Researcher: The nanobody covers a helix face and the neighbouring strand and loops of GYA46_03635, a bacterial UPF0102 protein.

The target sequence is MSKAKIEKGARGETAAARFLENLGYTILHRNLRLSHLEIDLVCRDGECLVFVEVKNSPAGNFGHPATWIGSEKQDNLRRAAEAYLQRYPAPGLDIRFDVVTITKGDVEHFPNAF

The starting nanobody, numbered sequentially rather than by an antibody scheme, is QVQLVESGGGLVQPGGRLRLSCAASGFDFEKSRMQWYRQSPGTERELVAAIFFSSRYRDYGDSVKGRFTISRDNAKTTVYLEMNSLKPEDTATYYCSAKANPKKYWGRGTQVTVSS

The predicted pose of the binder on its target:
């Protein structure tokens, strides 16, 4: 039971990365920490730099996926993207924020979520 | 309705300066990336400057780095382009742009002419 639990929890971001790679994205960074800010995945989709929040949805979640990504979290990811660009400039690229949800192995992708 | 209204263009001598303004409405300005583009007849539209949400990251075209400064005033929902040390090759129509969701919105542009 512990291996399955550990593998399931630890594999959430790995599953999201694999899903995005299968869509043709290039994974640039995983679990990137920039001081007190954190970005789950940074990817490139053509000429677009994509910042991804990975959300494990526990069983029994109700309502819309947008209710799990509140305005404060959205603002934190925006600040993290700005901090990322100060360290890793990407002149000329568009910027996008995506959400990937993982529910018991099921992956759902919300491009341009905010 | 998204509206972007540029102003502040005009005729100026080489070495001069201008300040462009872009008044914005119809979208969440504070959460939008704002940009200036320019275009001369017979050329492709090119990025001049971009400013992100908190003004911590600013991006400039190579030909204007060190001469132009982009800024924003969220209270007035306005983005600015301060242009110094102007050169004849800066002559163009300057466009304000907002990146909101998947769409890019454009103003009508303001003419900048740098000539003796």
């Amino acid at each position: 039971m512990s291996k399955a639990k550990i593998e399931k929890g630890a594999r959430g971001e790995t599953a999201a990365a694999r899903f995005l790679e299968n869509l043709g994205y290039t994974i640039l960074h995983r679990n990137l920490r920039l001081s007190h800010l954190e970005i789950d995945l940074v990817c490139r989709d053509g000429e677009c730099l994509v910042f991804v929040e990975v959300k494990n949805s526990p069983a029994g979640n109700f309502g819309h996926p947008a209710t799990w990504i509140g305005s404060e979290k959205q603002d934190n990811l925006r600040r993290a993207a700005e901090a990322y660009l100060q360290r890793y400039p990407a002149p000329g690229l568009d910027i996008r924020f995506d959400v990937v949800t993982i529910t018991k192995g099921d992956v759902e992708h919300f491009p341009n979520a905010f | 309705q998204v509206q972007l209204v540029e102003s502040g263009g005009g005729l100026v001598q080489p070495g001069g300066r201008l300040r462009l303004s872009c008044a914005a409405s119809g979208f969440d300005f504070e959460k939008s990336r704002m940009q200036w583009y320019r275009q001369s007849p017979g050329t492709e539209r090119e990025l001049v400057a971009a400013i992100f949400f908190s003004s911590r990251y600013r991006d400039y075209g190579d030909s204007v780095k060190g001469r132009f400064t982009i800024s924003r005033d969220n209270a007035k929902t306005t983005v600015y382009l301060e242009m110094n040390s102007l050169k004849p090759e800066d002559t163009a129509t300057y466009y304000c742009s907002a990146k909101a969701n998947p769409k890019k919105y454009w103003g009508r542009g303001t003419q900048v002419t740098v000539s003796s």

Modeller: All structures and binding effects here are computed, not measured. Each round is compared with the parent sequence, the best design so far.

Researcher: Round 1 combines K31→R in the binder's CDR1 with P102→L in CDR3. K31 forms a salt bridge with target D75 and lies against target R78; P102 grazes target N112.

Modeller: The pair is predicted to be harmless, without gain, so the parent stays. R31 keeps the salt bridge, probably making it an equivalent cation, and L102 remains peripheral.

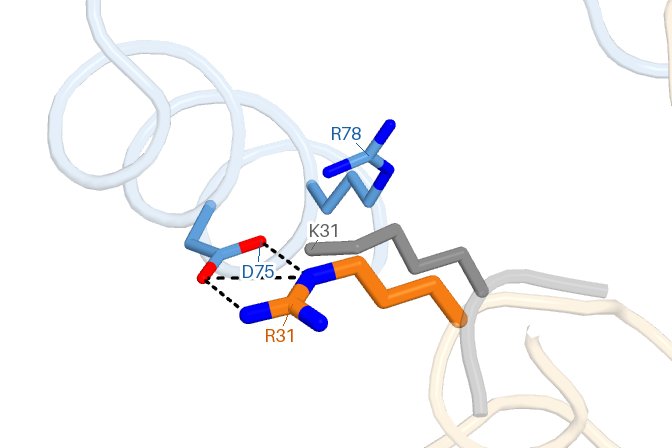
K31→R beside target D75 and R78, with the old side chain gray, the new one orange and target residues blue. In every panel, a dashed line is a polar contact in that particular model; the discussion ignores those that don't recur across predictions.

Researcher: Round 2 pairs P102→R with F53→R in CDR2, where the ring rests on target R78 and F97.

Modeller: This is predicted to bind worse, with no reliable placement. A cation facing R78 may be repelled, though either mutation could be responsible.

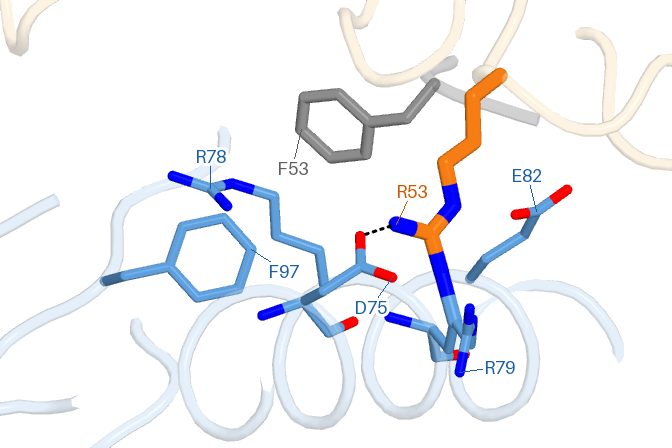
F53→R near target R78, E82 and F97.

Researcher: What about F52→L with F53→L in round 3? Binder F52 touches target E82, L85 and I95.

Modeller: The double leucine underperforms in silico, and its binding mode is uncertain. Both positions stay hydrophobic, so shape or aromatic character may matter at one of them.

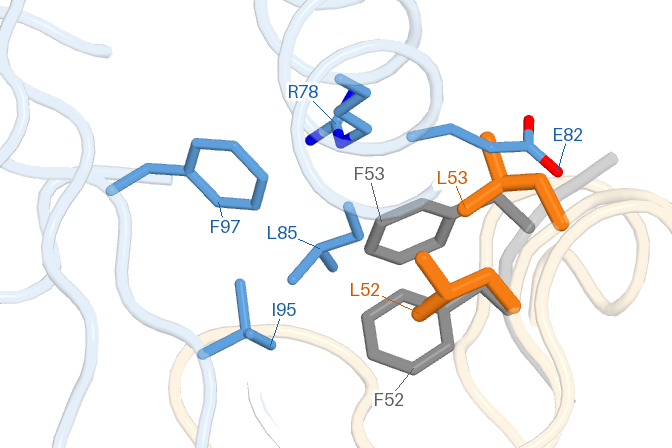
F52→L and F53→L among target R78, E82, L85, I95 and F97.

Researcher: Round 4 makes P102→N alone, at that glancing contact with target N112.

Modeller: It scores level with the parent and is not kept. Binder N102 hydrogen-bonds to N112's backbone and binder K99 also bonds to N112, but exposed hydrogen bonds may simply replace those to water.

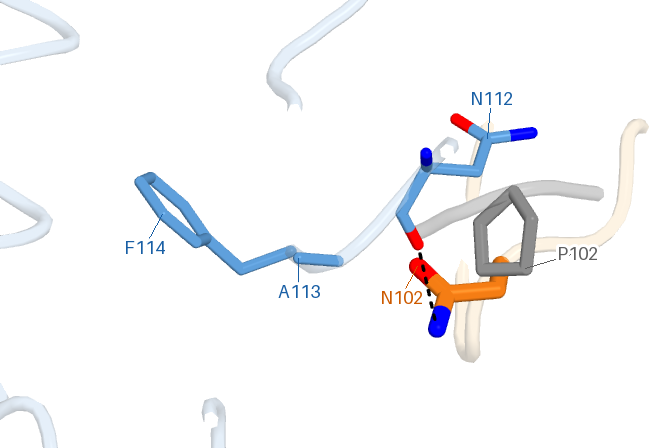
P102→N beside target N112, with the old binder overlaid on the new pose.

Researcher: Round 5, K31→Q, neutralizes the partner of target D75.

Modeller: That is predicted to diminish binding. No dependable complex emerges, but glutamine cannot form a salt bridge, which suggests the charge helps.

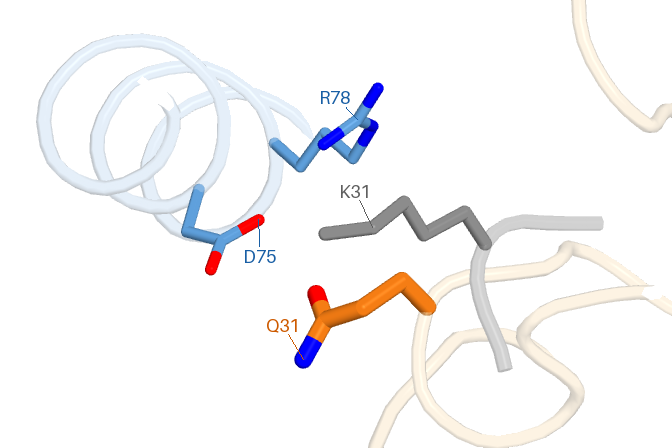
K31→Q near target D75 and R78.

Researcher: Round 6 brings F53→D and S54→N. F53 contacts target R78 and F97, while S54 hydrogen-bonds to target E82 through both backbone and side chain.

Modeller: The pair scores below the parent, without a trustworthy structure. Aspartate could complement R78 but offers F97 little nonpolar surface, a possible cause.

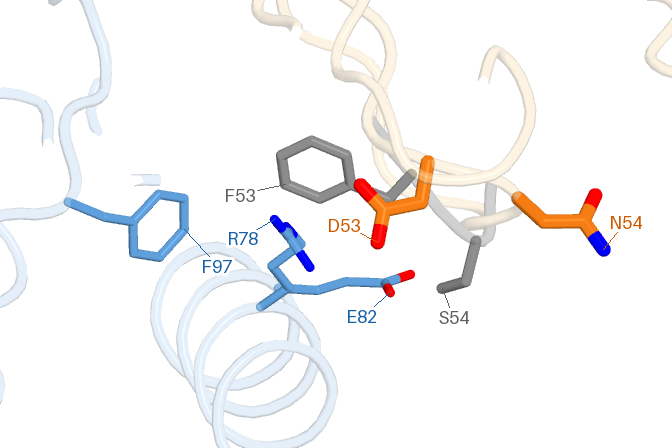
F53→D and S54→N near target R78, E82 and F97.

Researcher: And F53→K with S54→M, at those same contacts, in round 7?

Modeller: They are predicted to be harmful, and the docking is unresolved. Losing the ring at 53 is the recurring suspect, although it never changes alone.

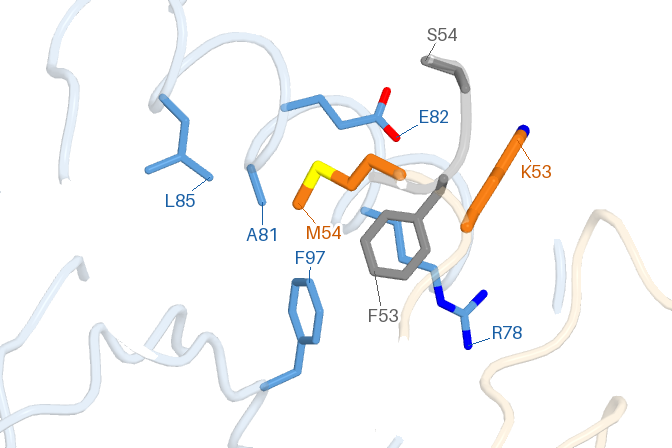
F53→K and S54→M near target R78, E82 and F97.

Researcher: Round 8 is D59→S in CDR2. The aspartate lies against target P91 and hydrogen-bonds to the backbone of target G92.

Modeller: The mutant is predicted to bind worse and cannot be positioned with confidence. Serine may be too short to hold that loop.

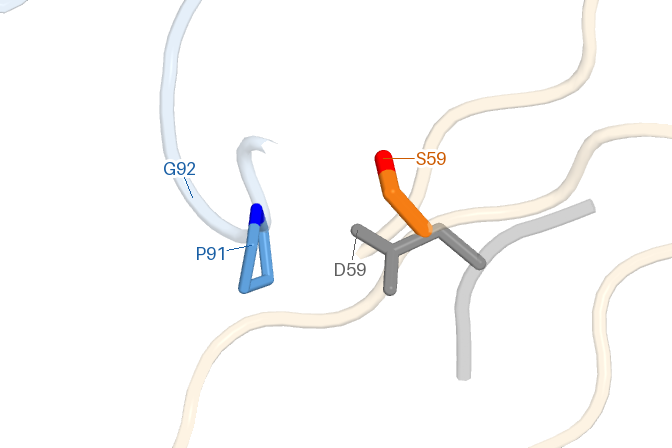
D59→S beside target P91 and G92.

Researcher: Round 9 joins F52→P to Y57→I. Both original rings touch target L85, and F52 also reaches E82 and I95.

Modeller: This underperforms in silico, with no convincing arrangement. Proline might distort CDR2, or isoleucine might cover L85 poorly.

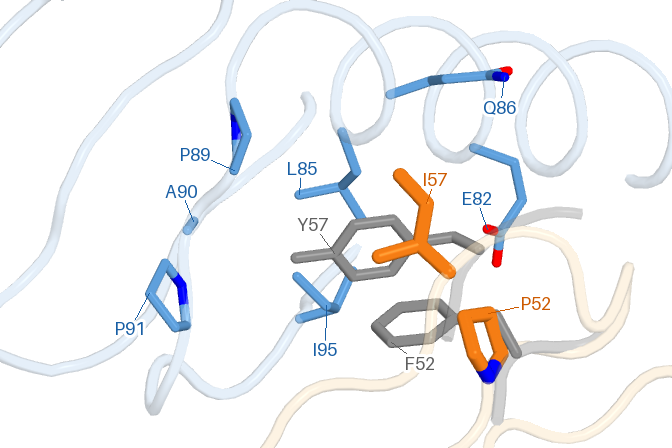
F52→P and Y57→I near target E82, L85 and I95.

Researcher: Round 10 tries R56→E and D59→H. R56 only brushes target E82 and Q86, while D59 holds the P91–G92 loop.

Modeller: Together they are predicted to diminish binding, and the geometry is unsettled. Glutamate may repel E82, and histidine may not reproduce aspartate's backbone bond.

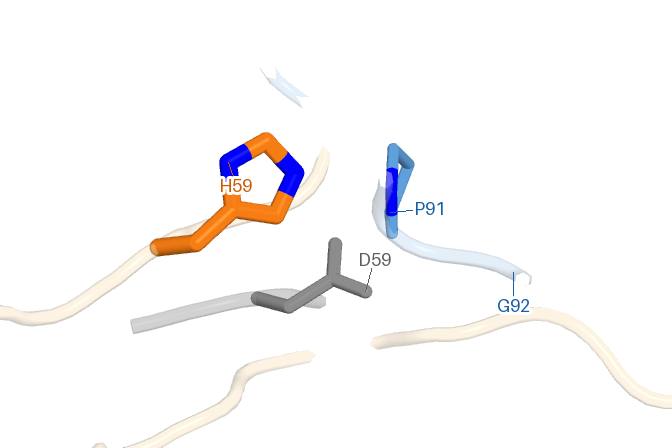
D59→H beside target P91 and G92.

Researcher: Round 11 combines F52→L, on target E82, L85 and I95, with R56→L, at the fringe of E82 and Q86.

Modeller: This is predicted to bind better and becomes the parent. L56 settles against E82 and Q86, and its backbone hydrogen-bonds to E82. L52 retains E82 and I95, while binder R33 loses contact with I95. The closer fit at 56 plausibly helps, though neither mutation is isolated. Leucine's acceptability at 52 also points to F53→L as round 3's problem.

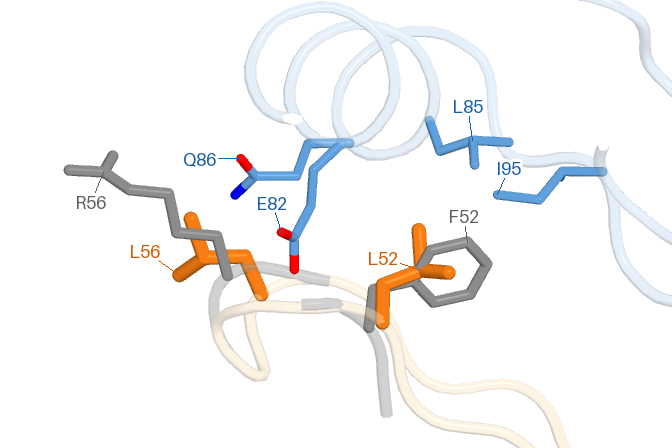
F52→L and R56→L among target E82, L85, Q86 and I95.

Researcher: Round 12 makes R33→L in CDR1 and S55→R in CDR2. R33 now forms a salt bridge with target D94, and S55's backbone bonds to E82.

Modeller: It scores far below the parent. L33 hardly reaches D94 or I95, R55 merely skims E82, and L56 loses its hold on E82 and Q86. A bulky residue at 55 may dislodge the loop, though the lost salt bridge could contribute.

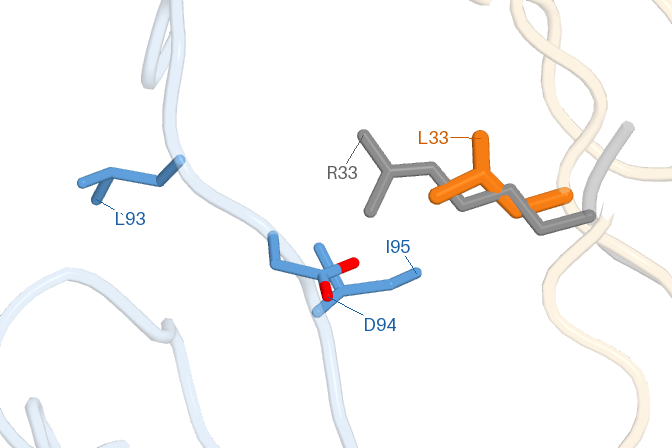
R33→L near target L93, D94 and I95.

Researcher: Round 13 applies S54→A and S55→V to the two serines that hydrogen-bond to target E82.

Modeller: The pair is predicted to be very harmful, leaving no credible pose. Alanine removes a hydroxyl, and branched valine may strain the turn around E82.

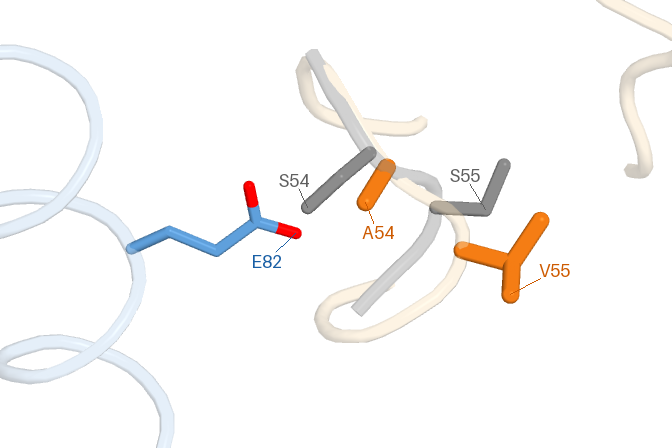
S54→A and S55→V beside target E82.

Researcher: Round 14, K31→E, reverses the charge between target D75 and R78.

Modeller: It is predicted to bind worse. E31 gains a salt bridge with R78 but sits near the like-charged D75. Although F53 now touches E82, binder residues 55 to 57 lose their backbone bonds to it, suggesting an unfavorable shift of CDR2.

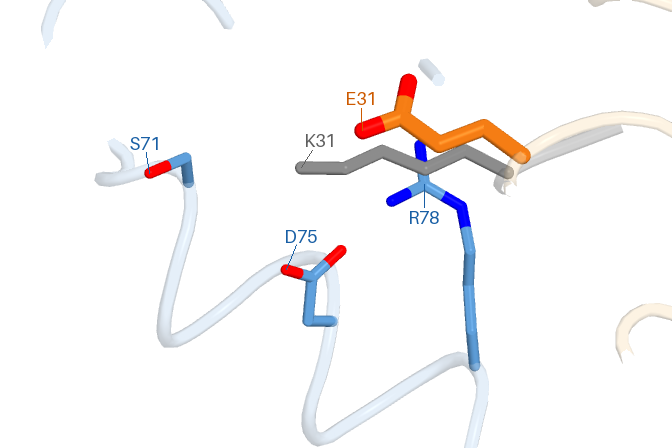
K31→E near target D75 and R78.

Researcher: Round 15 is S55→G, where the serine's backbone bonds to target E82.

Modeller: Glycine is predicted to boost binding and is carried forward. The same bond persists, so contacts do not explain the gain. Glycine's conformational freedom may ease the turn, consistent with the arginine and valine results.

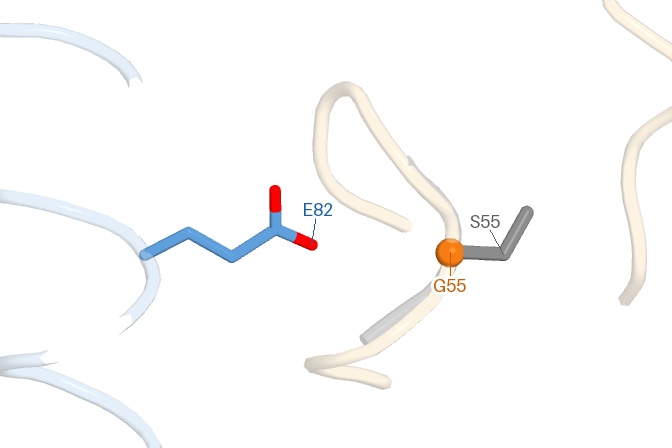
S55→G beside target E82.

Researcher: Round 16 pairs K31→E, removing the salt bridge to target D75, with N101→R in CDR3, where asparagine hydrogen-bonds to target N112.

Modeller: The combination scores below the parent. E31 again pairs with R78 while facing D75. R101 trades the N112 bond for contact with target F114 and brings its charge near R78. K31→E alone could account for the decline, so arginine's effect is unclear.

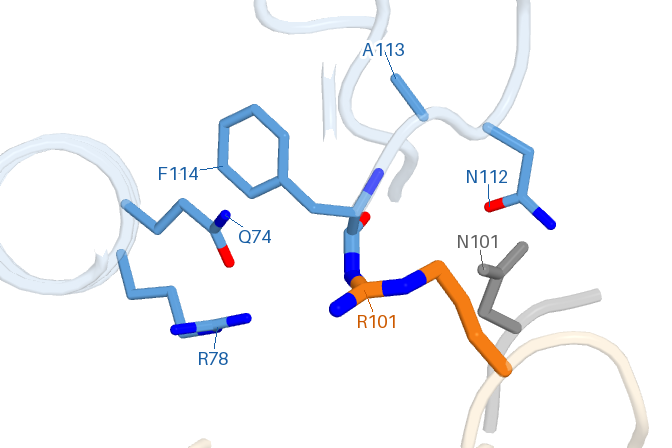
N101→R near target R78, N112 and F114.

Researcher: Round 17 has R33→I and S54→F. R33 bonds to target D94 and the L93 backbone; S54 bonds to E82 through backbone and hydroxyl.

Modeller: This outperforms the parent in silico and replaces it. I33 rests on target I95. F54 spreads over target R78, R79 and E82 while keeping its backbone bond. F53 adds a backbone bond to E82, and Y57 now presses against that glutamate. Added nonpolar contact probably outweighs the lost polar bonds, but the credit cannot be divided.

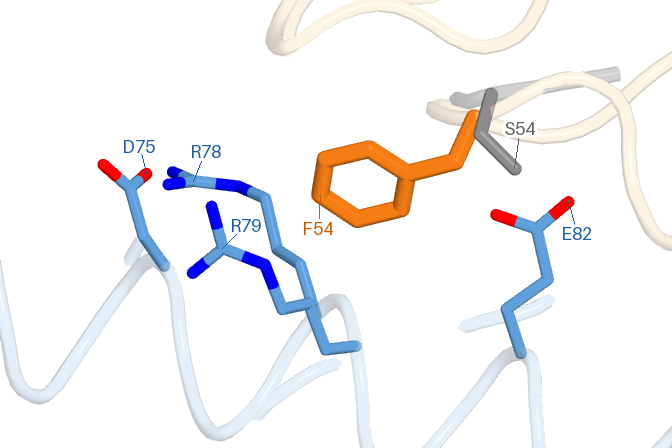
S54→F near target R78, R79 and E82.

Researcher: Round 18 makes F53→I and F54→M. F53 covers target R78 and F97, and F54 covers R78, R79 and E82.

Modeller: The result is predicted to bind worse. Both backbone bonds to E82 survive, but I53 loses F97 and M54 loses R78. Flat rings likely cover this surface more fully.

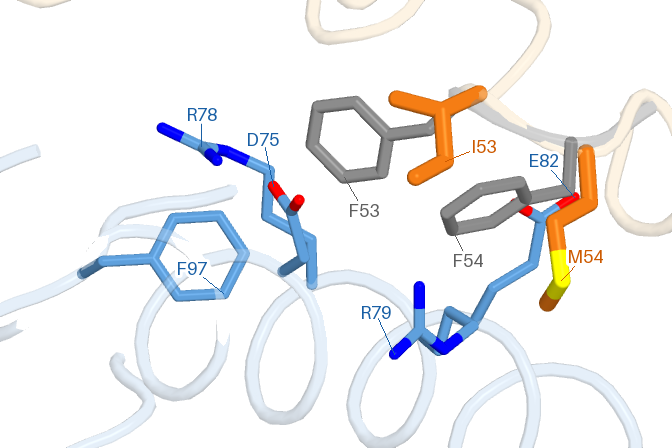
F53→I and F54→M near target R78, R79, E82 and F97.

Researcher: Which design is best overall?

Modeller: The round 17 design, carrying R33→I, F52→L, S54→F, S55→G and R56→L. It is predicted to bind far better than the start, with a confidently modelled interface.

Its sequence is QVQLVESGGGLVQPGGRLRLSCAASGFDFEKSIMQWYRQSPGTERELVAAILFFGLYRDYGDSVKGRFTISRDNAKTTVYLEMNSLKPEDTATYYCSAKANPKKYWGRGTQVTVSS

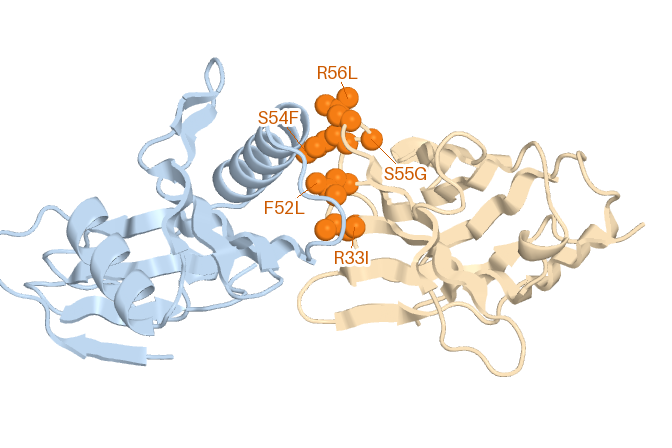
The final complex, with the target pale blue, the binder pale orange and the changed side chains as orange spheres.

Researcher: What does this target want from a binder?

Modeller: The predictions favor a CDR2 loop wrapped around target E82, with backbone hydrogen bonds from binder residues 53 to 57 and glycine at 55. They favor aromatic rings at 53 and 54, covering target R78, R79 and F97, and Y57 against L85. Aliphatic side chains suit 33, 52 and 56, against target I95, E82 and Q86, though all arrived in paired mutations.

At the edges, they favor aspartate at 59 for the P91–G92 loop and a cation at 31, although K31's salt bridge to D75 is absent from the final model. Binder K99 pairs with target D94, and N101 bonds to N112 and F114, while 102 seems to offer little. The changes to avoid, on these predictions, are glutamine or glutamate at 31, shortening D59 and, judging from paired mutations, removing the ring at 53 or adding bulk at 55.